Biochemist: The target is a restriction endonuclease from Streptomyces marincola, possibly just one domain of it: MVVDLFDVTGNRLIECKRSVTRQSIHAAVAQLLDHRRFLAPTPLLVVLVPGRPRDDLVNLCSSLMIEVVWPDEEGGFMSSFD

The starting antibody Fv, numbered sequentially along each chain, is: VH: QVQLQQSGPGLVKPSGTLSLTCAVSGASVSDYAIWSWVRQSPGRGLEWIGGIAALGYIFYSPSLKSRVTMSVDQPKNQFSLHLTSVTAADTAVYYCARTDPHSSYWGQGTLVTVSS VL: DIQLTQSPSSLSVSVGDRVTITCRASQAIYNYLAWYQQKPGKAPKLLLYAASKLQSGVPSRFSGSGSGTDFTLTISSLQPEDFATYYCQHLNLPWFFGGGTKVEIK

Backbone model:
Amino acid sequence: MVVDLFDVTGNRLIECKRSVTRQSIHAAVAQLLDHRRFLAPTPLLVVLVPGRPRDDLVNLCSSLMIEVVWPDEEGGFMSSFD
Amino acid sequence: QVQLQQSGPGLVKPSGTLSLTCAVSGASVSDYAIWSWVRQSPGRGLEWIGGIAALGYIFYSPSLKSRVTMSVDQPKNQFSLHLTSVTAADTAVYYCARTDPHSSYWGQGTLVTVSS
Amino acid sequence: DIQLTQSPSSLSVSVGDRVTITCRASQAIYNYLAWYQQKPGKAPKLLLYAASKLQSGVPSRFSGSGSGTDFTLTISSLQPEDFATYYCQHLNLPWFFGGGTKVEIK
């Protein structure tokens, strides 16, 4: 089950996926773009995944201004926008 | 190195259609990026018109949405702008651009004048 | 839609001055803001992204801050080549630019 999260402070819609497959990333993109239509003010879009997806999939997200976030090995997070 | 070269007429009659093309070299229009058009009226600020993104998504400025279309010609490695029902208020320098969160590449700019 | 209000609209300054330009978003945008520099007759040039990160080749006298609705571009010691117009842009689609700030010689 995919869990949608909303960060009120940052106005961020966050789609969480258990994997970094093309299917999971495409599903996250579609869900974020569909759900944002109903939110005001229009949120920033984030995909949270367990690890860095392939460069191709990161670029797909970036071309839609969707940030990809994954945990690092030290308890912090990495971002595709960094 | 990504380079963007603009072409299209610089003079358009009122009520006509403004049409511009941006030729891409050093990259493919199929690459995941946002392929945008931006305009700037003389002595005024920048206005984003719209952009073509991945998977066929296209985003338009709300103020221009009813009059603007954009398209990609993949064989020619080009993308285009069409703005209909133009008036003098559409006189501006038009830029094409490729952007992502960390970089931007811009065409040379084309002054388009709307005049009888 | 996210509106960006830049202030001031223009500045008259001298070489060596510290320059501060502000950009205010109509809603929280986290750090999803870019700054552009534009010289007359030229296309805009990306200066900073993610509110504070310098684009490659941009001098360290440029800095940015902000992470909500209020953002600042600072030039610590203005150089002759910094006379230009500066624009902020938010990074949530559809995009909007701020109105611009013209930095001109006193």

Structural biologist: Every structure and outcome here is computed, and none comes from an assay.

Biochemist: The first candidate has H:Y57M and H:P101Y in the heavy chain and L:N92T in the light. What do the original residues touch?

Structural biologist: Giving target residues no prefix, H:Y57 lies against L33 and L64, and H:P101 against S62, M65 and F81. L:N92 touches L44 and hydrogen-bonds to the T42 and P43 backbone. The candidate scores below the starting design, our baseline. Methionine keeps its partners, but tyrosine loses S62 and threonine merely touches T42. The lost hydrogen bonds may contribute.

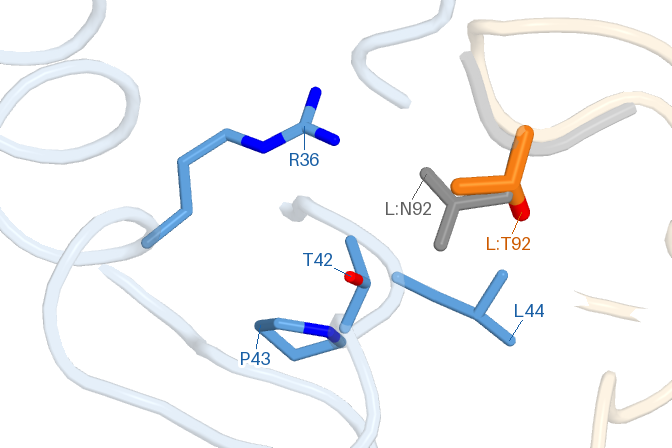
L:N92T near R36, T42, P43 and L44, with the old side chain gray, the new one orange and target residues blue. These views use one predicted model apiece and draw its polar contacts as dashes; some don't hold up in repeat predictions, and the text doesn't count them.

Biochemist: What about H:Y32E with H:A53S?

Structural biologist: H:Y32 rests on D56, N59 and L60, and H:A53 on L64. This pair comes out far behind in the prediction, with no reliable binding pose. Plausibly, a carboxylate near D56 and extra polarity beside the leucines suit this helix poorly.

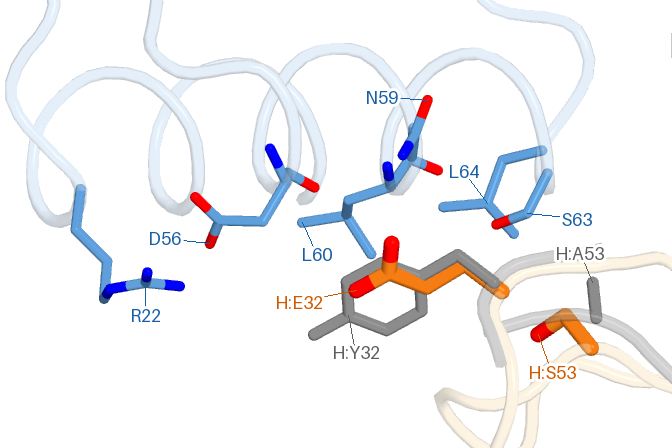
H:Y32E and H:A53S with D56, N59, L60 and L64.

Biochemist: And H:H102K with L:A28S?

Structural biologist: H:H102 touches F81 and hydrogen-bonds to the F81 and D82 backbone, while L:A28 grazes T9, G10 and N11. The score is essentially unchanged, so the baseline stays. Lysine bonds to the S80 and D82 backbone, apparently an even trade, and serine remains peripheral.

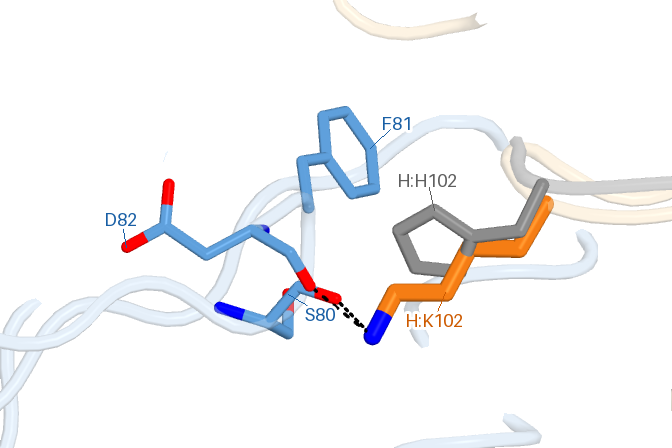
H:H102K beside S80, F81 and D82.

Biochemist: How do H:A33T and L:Y32R fare?

Structural biologist: H:A33 only brushes S63. L:Y32 contacts L44, E67 and F81, hydrogen-bonding to E67. The mutations are predicted to boost binding, and both enter the baseline. Arginine still lies against L44 and F81, but forms a salt bridge with E67 and hydrogen bonds to the L45 and M65 backbone. Nearby, L:Y30 gains a hydrogen bond to R12. Threonine stays marginal, so arginine is the likelier cause.

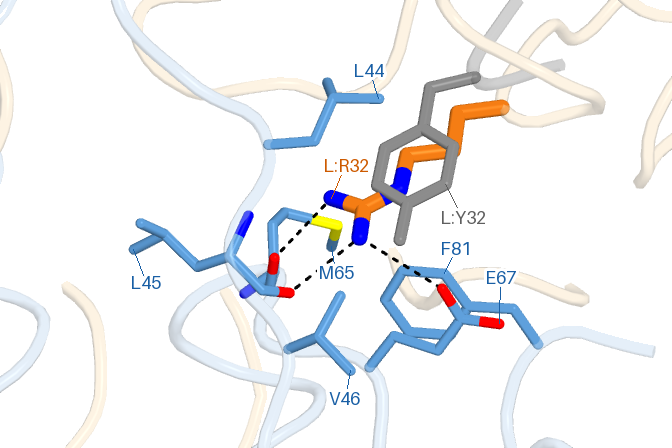
L:Y32R among L44, L45, M65, E67 and F81.

Biochemist: What happens with L:Y30E and L:L91F?

Structural biologist: L:Y30 covers G10, R12 and L44 and hydrogen-bonds to D7 and R12, while L:L91 hardly reaches M65. The candidate is inferior by the score. Phenylalanine packs against M65, and glutamate pairs with R12 but also approaches E67. Repulsion there, plus the missing ring, may outweigh the salt bridge.

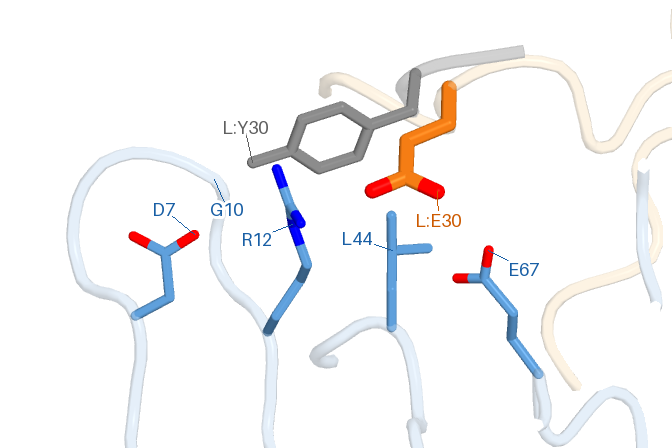
L:Y30E with D7, G10, R12, L44 and E67.

Biochemist: Next come H:Y32L, L:K53H and L:L93H.

Structural biologist: H:Y32 sits on N59 and L60, and L:K53 on D82. L:L93 touches L64 and M65, with its backbone bonded to R36. These score below the baseline. The replacements at H:32 and L:53 keep their partners, but L:H93 loses L64 and R36, perhaps because a polar ring fits that greasy patch less well.

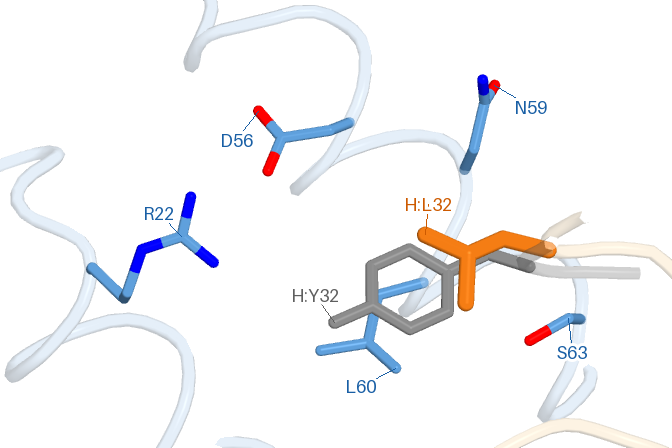
H:Y32L beside D56, N59 and L60.

Biochemist: And L:R32S with L:L93T?

Structural biologist: L:R32 holds E67 and the L45 and M65 backbone, and L:L93 covers L64 and M65. Predicted binding diminishes sharply, and no trustworthy pose emerges. Short hydroxyl side chains probably replace neither arginine's reach and charge nor leucine's hydrophobic surface.

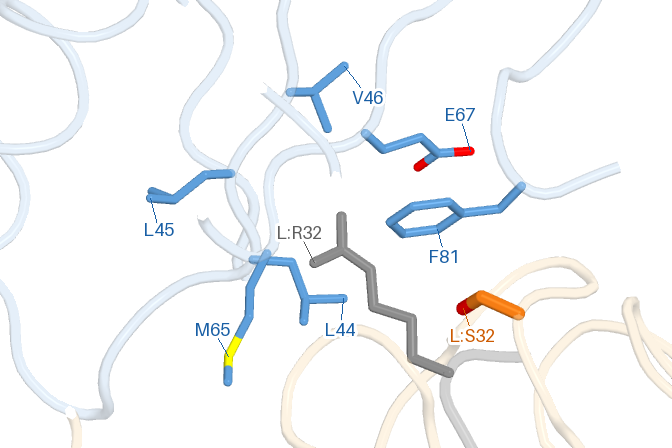
L:R32S with L44, L45, M65, E67 and F81.

Biochemist: What do H:H102Y and L:L91E do?

Structural biologist: H:H102 bonds to the D82 backbone, and L:L91 skims M65. The candidate comes out behind in the prediction. Tyrosine loses that bond and only grazes S62 and S80. Glutamate meets M65, where shielding a charge from water could be costly.

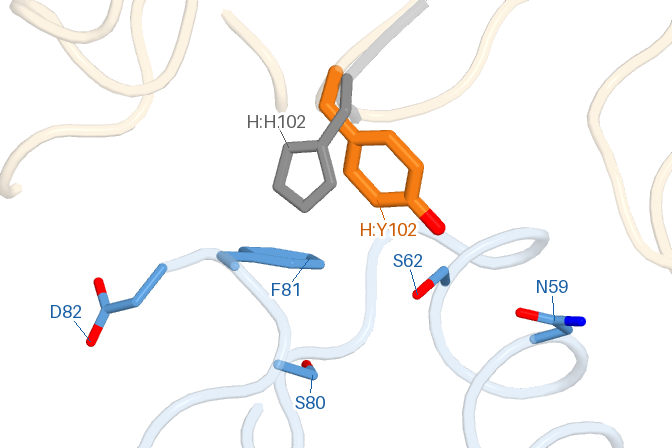
H:H102Y near S62, S80 and D82.

Biochemist: How about H:I34Y, H:H102R and H:S103T together?

Structural biologist: H:I34 contacts S63 and M65, H:H102 bonds to the D82 backbone, and H:S103 has no consistent partner. This scores far above the baseline and replaces it. The mutated positions keep the same contacts, while H:A53 gains S63 and H:A54 gains L60. The heavy chain may sit more snugly on the helix, but the contacts don't explain so large a gain or single out a mutation.

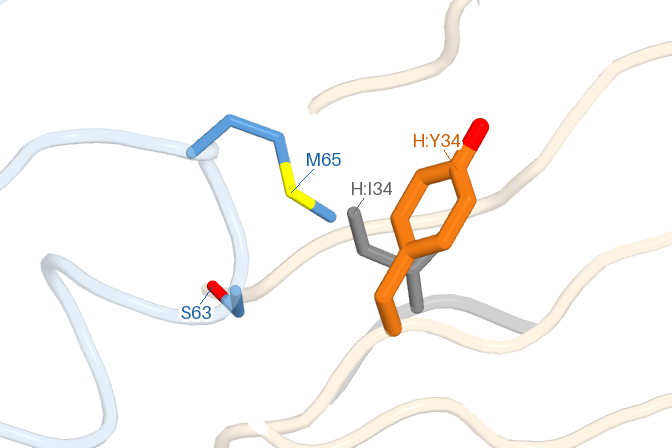
H:I34Y against S63 and M65.

Biochemist: Then H:Y32G with L:Y30V?

Structural biologist: H:Y32 rests on D56, N59 and L60. L:Y30 covers G10, R12 and L44, hydrogen-bonding to R12. The result is greatly inferior by the score. Glycine offers just a backbone bond to S63, valine retains only L44, and H:Y34 and L:L93 lose M65. Removing both rings probably sacrifices too much packing.

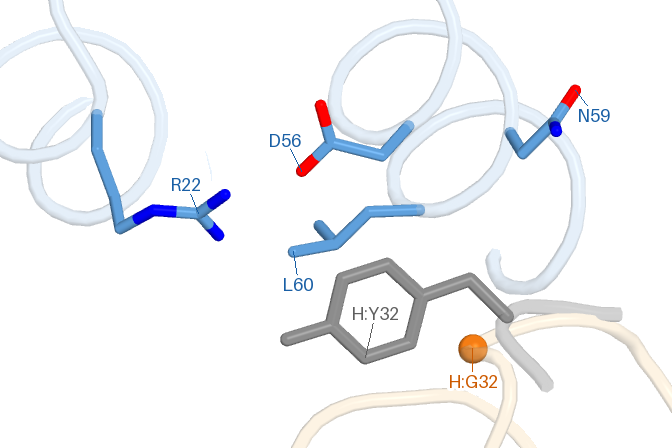
H:Y32G near D56, N59 and L60.

Biochemist: What of H:P101W and L:R32Y?

Structural biologist: H:P101 touches S62 and F81, and L:R32 ties together E67 and the L45 and M65 backbone. The pair falls far behind in the prediction. Tryptophan adds M65, I66 and E67, but tyrosine gives up the salt bridge and backbone bonds, though it hydrogen-bonds to E67. Extra bulk apparently cannot compensate, and may itself crowd the site.

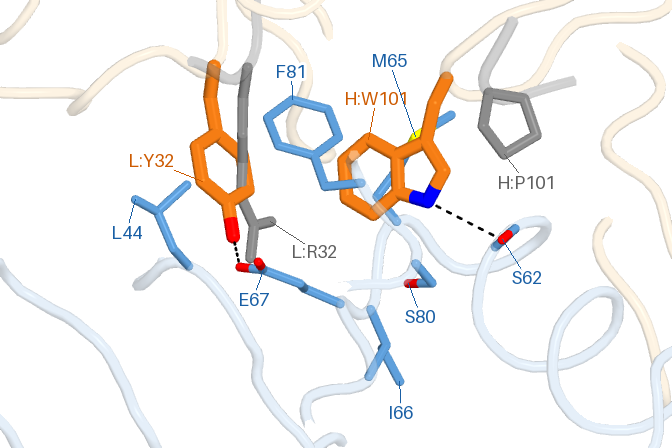
L:R32Y and H:P101W with L44, S62, M65, I66, E67 and F81.

Biochemist: And L:Y30K with L:L93Y?

Structural biologist: L:Y30 lies over G10, R12 and L44, while L:L93 touches M65 and bonds through its backbone to R36. These are predicted to diminish binding greatly. Lysine pairs with E67 but sits near R12, mirroring glutamate's problem: either charge seems to meet a repelling neighbor. L:Y93 loses M65 and barely reaches R36 and T42.

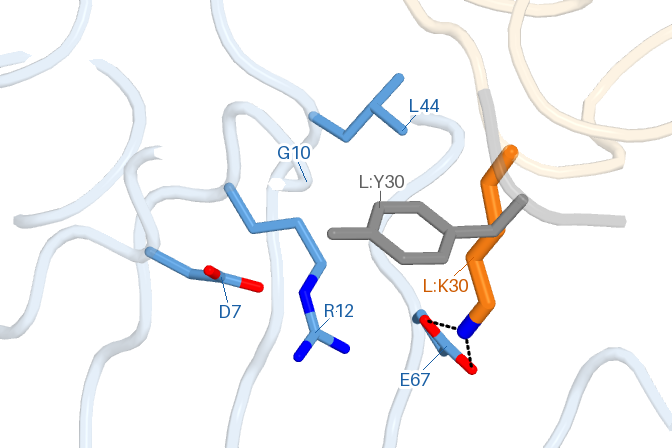
L:Y30K with R12, L44 and E67.

Biochemist: Now L:I29L and L:W95P?

Structural biologist: L:I29 grazes L44, and L:W95 rests on M65. The candidate is superior by the score, so both mutations join the baseline. Each new residue keeps its predecessor's contact, and L:N31 gains a bond to the F81 backbone. Proline might favor a useful loop shape, though the contacts say little.

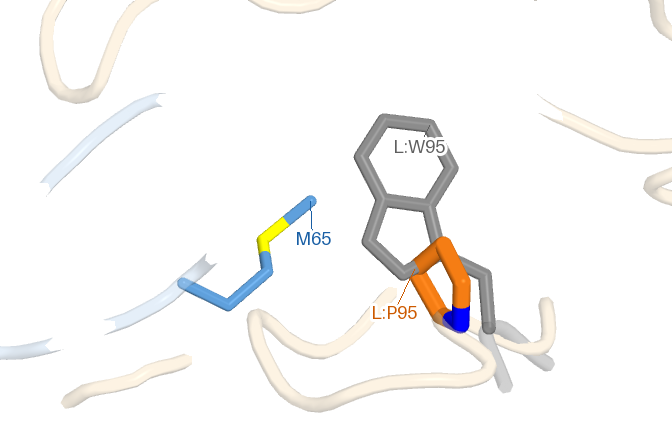
L:W95P beside M65.

Biochemist: What about H:P101Y with the reversion L:L29I?

Structural biologist: H:P101 meets S62 and F81, and L:L29 brushes L44. This scores level with the baseline, which stands. Tyrosine trades S62 for a backbone bond to F81, and isoleucine still brushes L44. Both positions seem to tolerate these swaps, hinting that L:W95P drives the preceding gain.

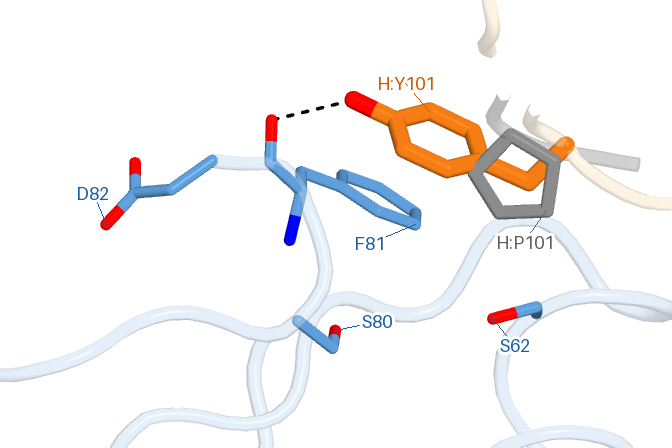
H:P101Y near S62 and F81.

Biochemist: How do H:L55V and L:L29D compare?

Structural biologist: H:L55 contacts H26 and L60, while L:L29 has only that faint touch on L44. They score far below the baseline. Valine loses H26. Aspartate still grazes L44, but L:N31 and L:N92 lose their bonds to the F81 and P43 backbone. A charge may unsettle a light-chain loop that needs hydrophobic support.

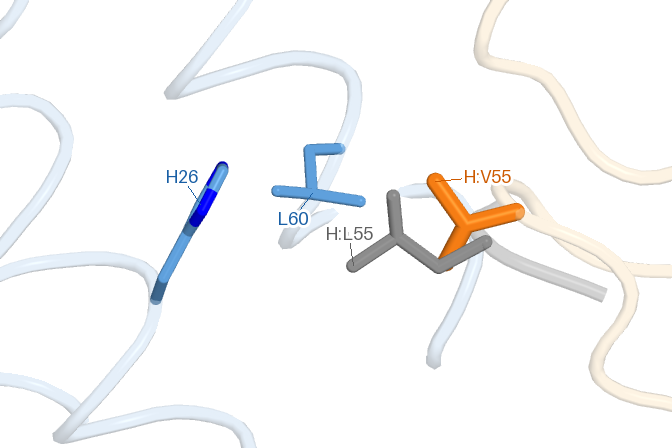
H:L55V beside H26 and L60.

Biochemist: Suppose H:Y34I, H:R102H and L:R32Y restore those starting residues?

Structural biologist: H:Y34 contacts S63 and M65, H:R102 now only grazes D82, and L:R32 holds E67 and the L45 and M65 backbone. The combination comes out far behind in the prediction. Histidine bonds to the S80 and D82 backbone, but isoleucine loses S63, and tyrosine again lacks arginine's salt bridge and backbone bonds. That recurring loss is a likely contributor.

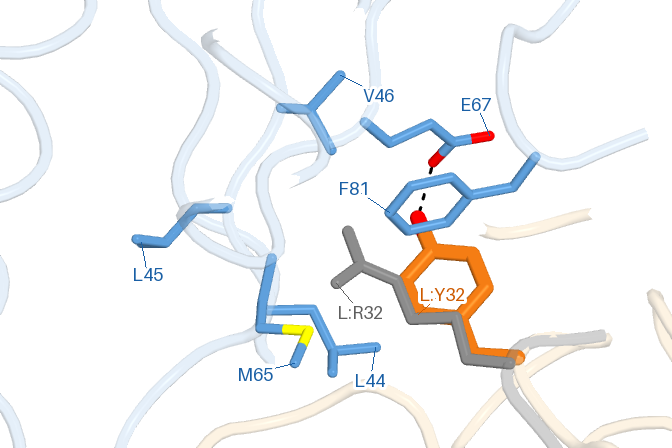
L:R32Y among L44, L45, M65, E67 and F81.

Biochemist: And L:N92D with L:L93A?

Structural biologist: L:N92 touches L44 and bonds to the P43 backbone, and L:L93 covers L64 and M65. The mutations are predicted to diminish binding. Aspartate swaps the backbone bond for a salt bridge with R36, alanine loses most of leucine's packing, and L:P95 loses M65. The charge pair probably doesn't repay those losses.

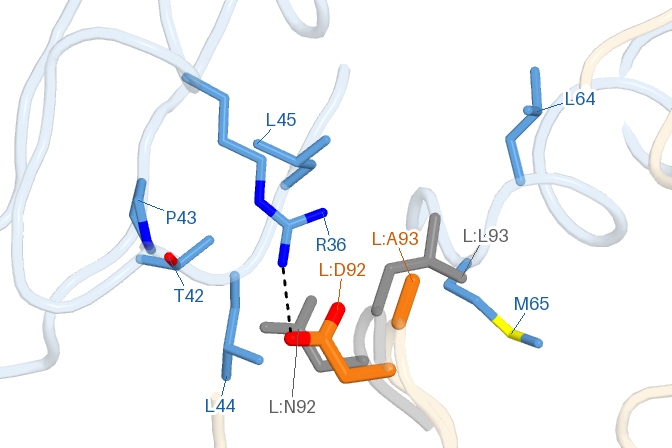
L:N92D and L:L93A with R36, P43, L44, L64 and M65.

Biochemist: What happens with H:Y34T and H:L55A?

Structural biologist: H:Y34 sits on S63 and M65, and H:L55 on H26 and L60. The prediction is about even, so neither is kept. Threonine bonds to the S63 backbone, alanine barely reaches H26 and L60, and H:Y57 picks up V29. Bulk seems dispensable here, which makes L:L29D the stronger suspect in its pairing with H:L55V.

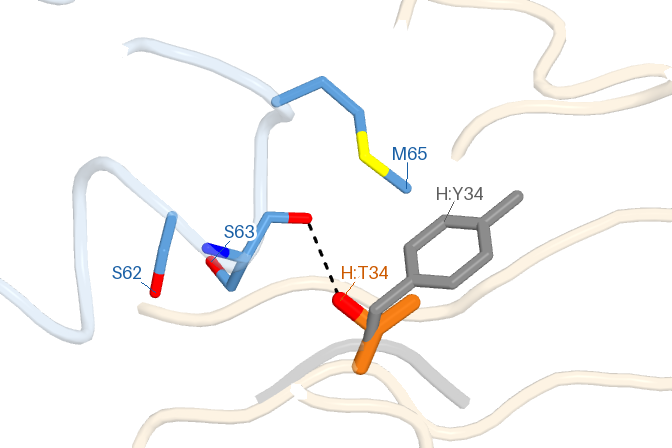
H:Y34T near S63 and M65.

Biochemist: Which design is best overall?

Structural biologist: The one carrying H:A33T, H:I34Y, H:H102R, H:S103T, L:I29L, L:Y32R and L:W95P. It scores far above the start, with a confidently predicted interface: VH: QVQLQQSGPGLVKPSGTLSLTCAVSGASVSDYTYWSWVRQSPGRGLEWIGGIAALGYIFYSPSLKSRVTMSVDQPKNQFSLHLTSVTAADTAVYYCARTDPRTSYWGQGTLVTVSS VL: DIQLTQSPSSLSVSVGDRVTITCRASQALYNRLAWYQQKPGKAPKLLLYAASKLQSGVPSRFSGSGSGTDFTLTISSLQPEDFATYYCQHLNLPPFFGGGTKVEIK

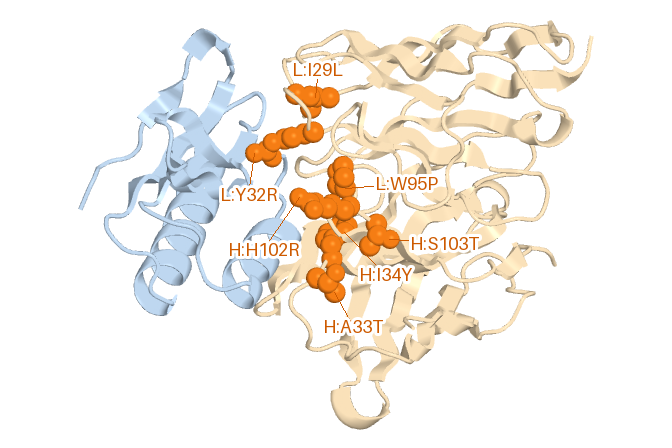
The final complex, with the target pale blue, the binder pale orange and side chains that differ from the start as orange spheres.

Biochemist: So what does this target want from a binder?

Structural biologist: The predictions favor arginine at L:32, long enough to lie along L44 and F81 and reach E67 and the nearby backbone. They favor neutral tyrosine at L:30, between R12 and E67, and tyrosine at H:32 over D56, N59 and L60. The hydrophobic L64 and M65 patch is covered by H:Y57, H:F59, L:L91, L:L93 and L:P95, while L:N92 bonds to the P43 backbone. H:34, H:55 and H:101 allow some variety, and H:102 appears to suit arginine, lysine or histidine.

They disfavor charge at L:30, acids at H:32, L:29, L:91 and L:92, and replacing L:R32 or L:L93. Since the mutations come in groups, each of these preferences is an inference.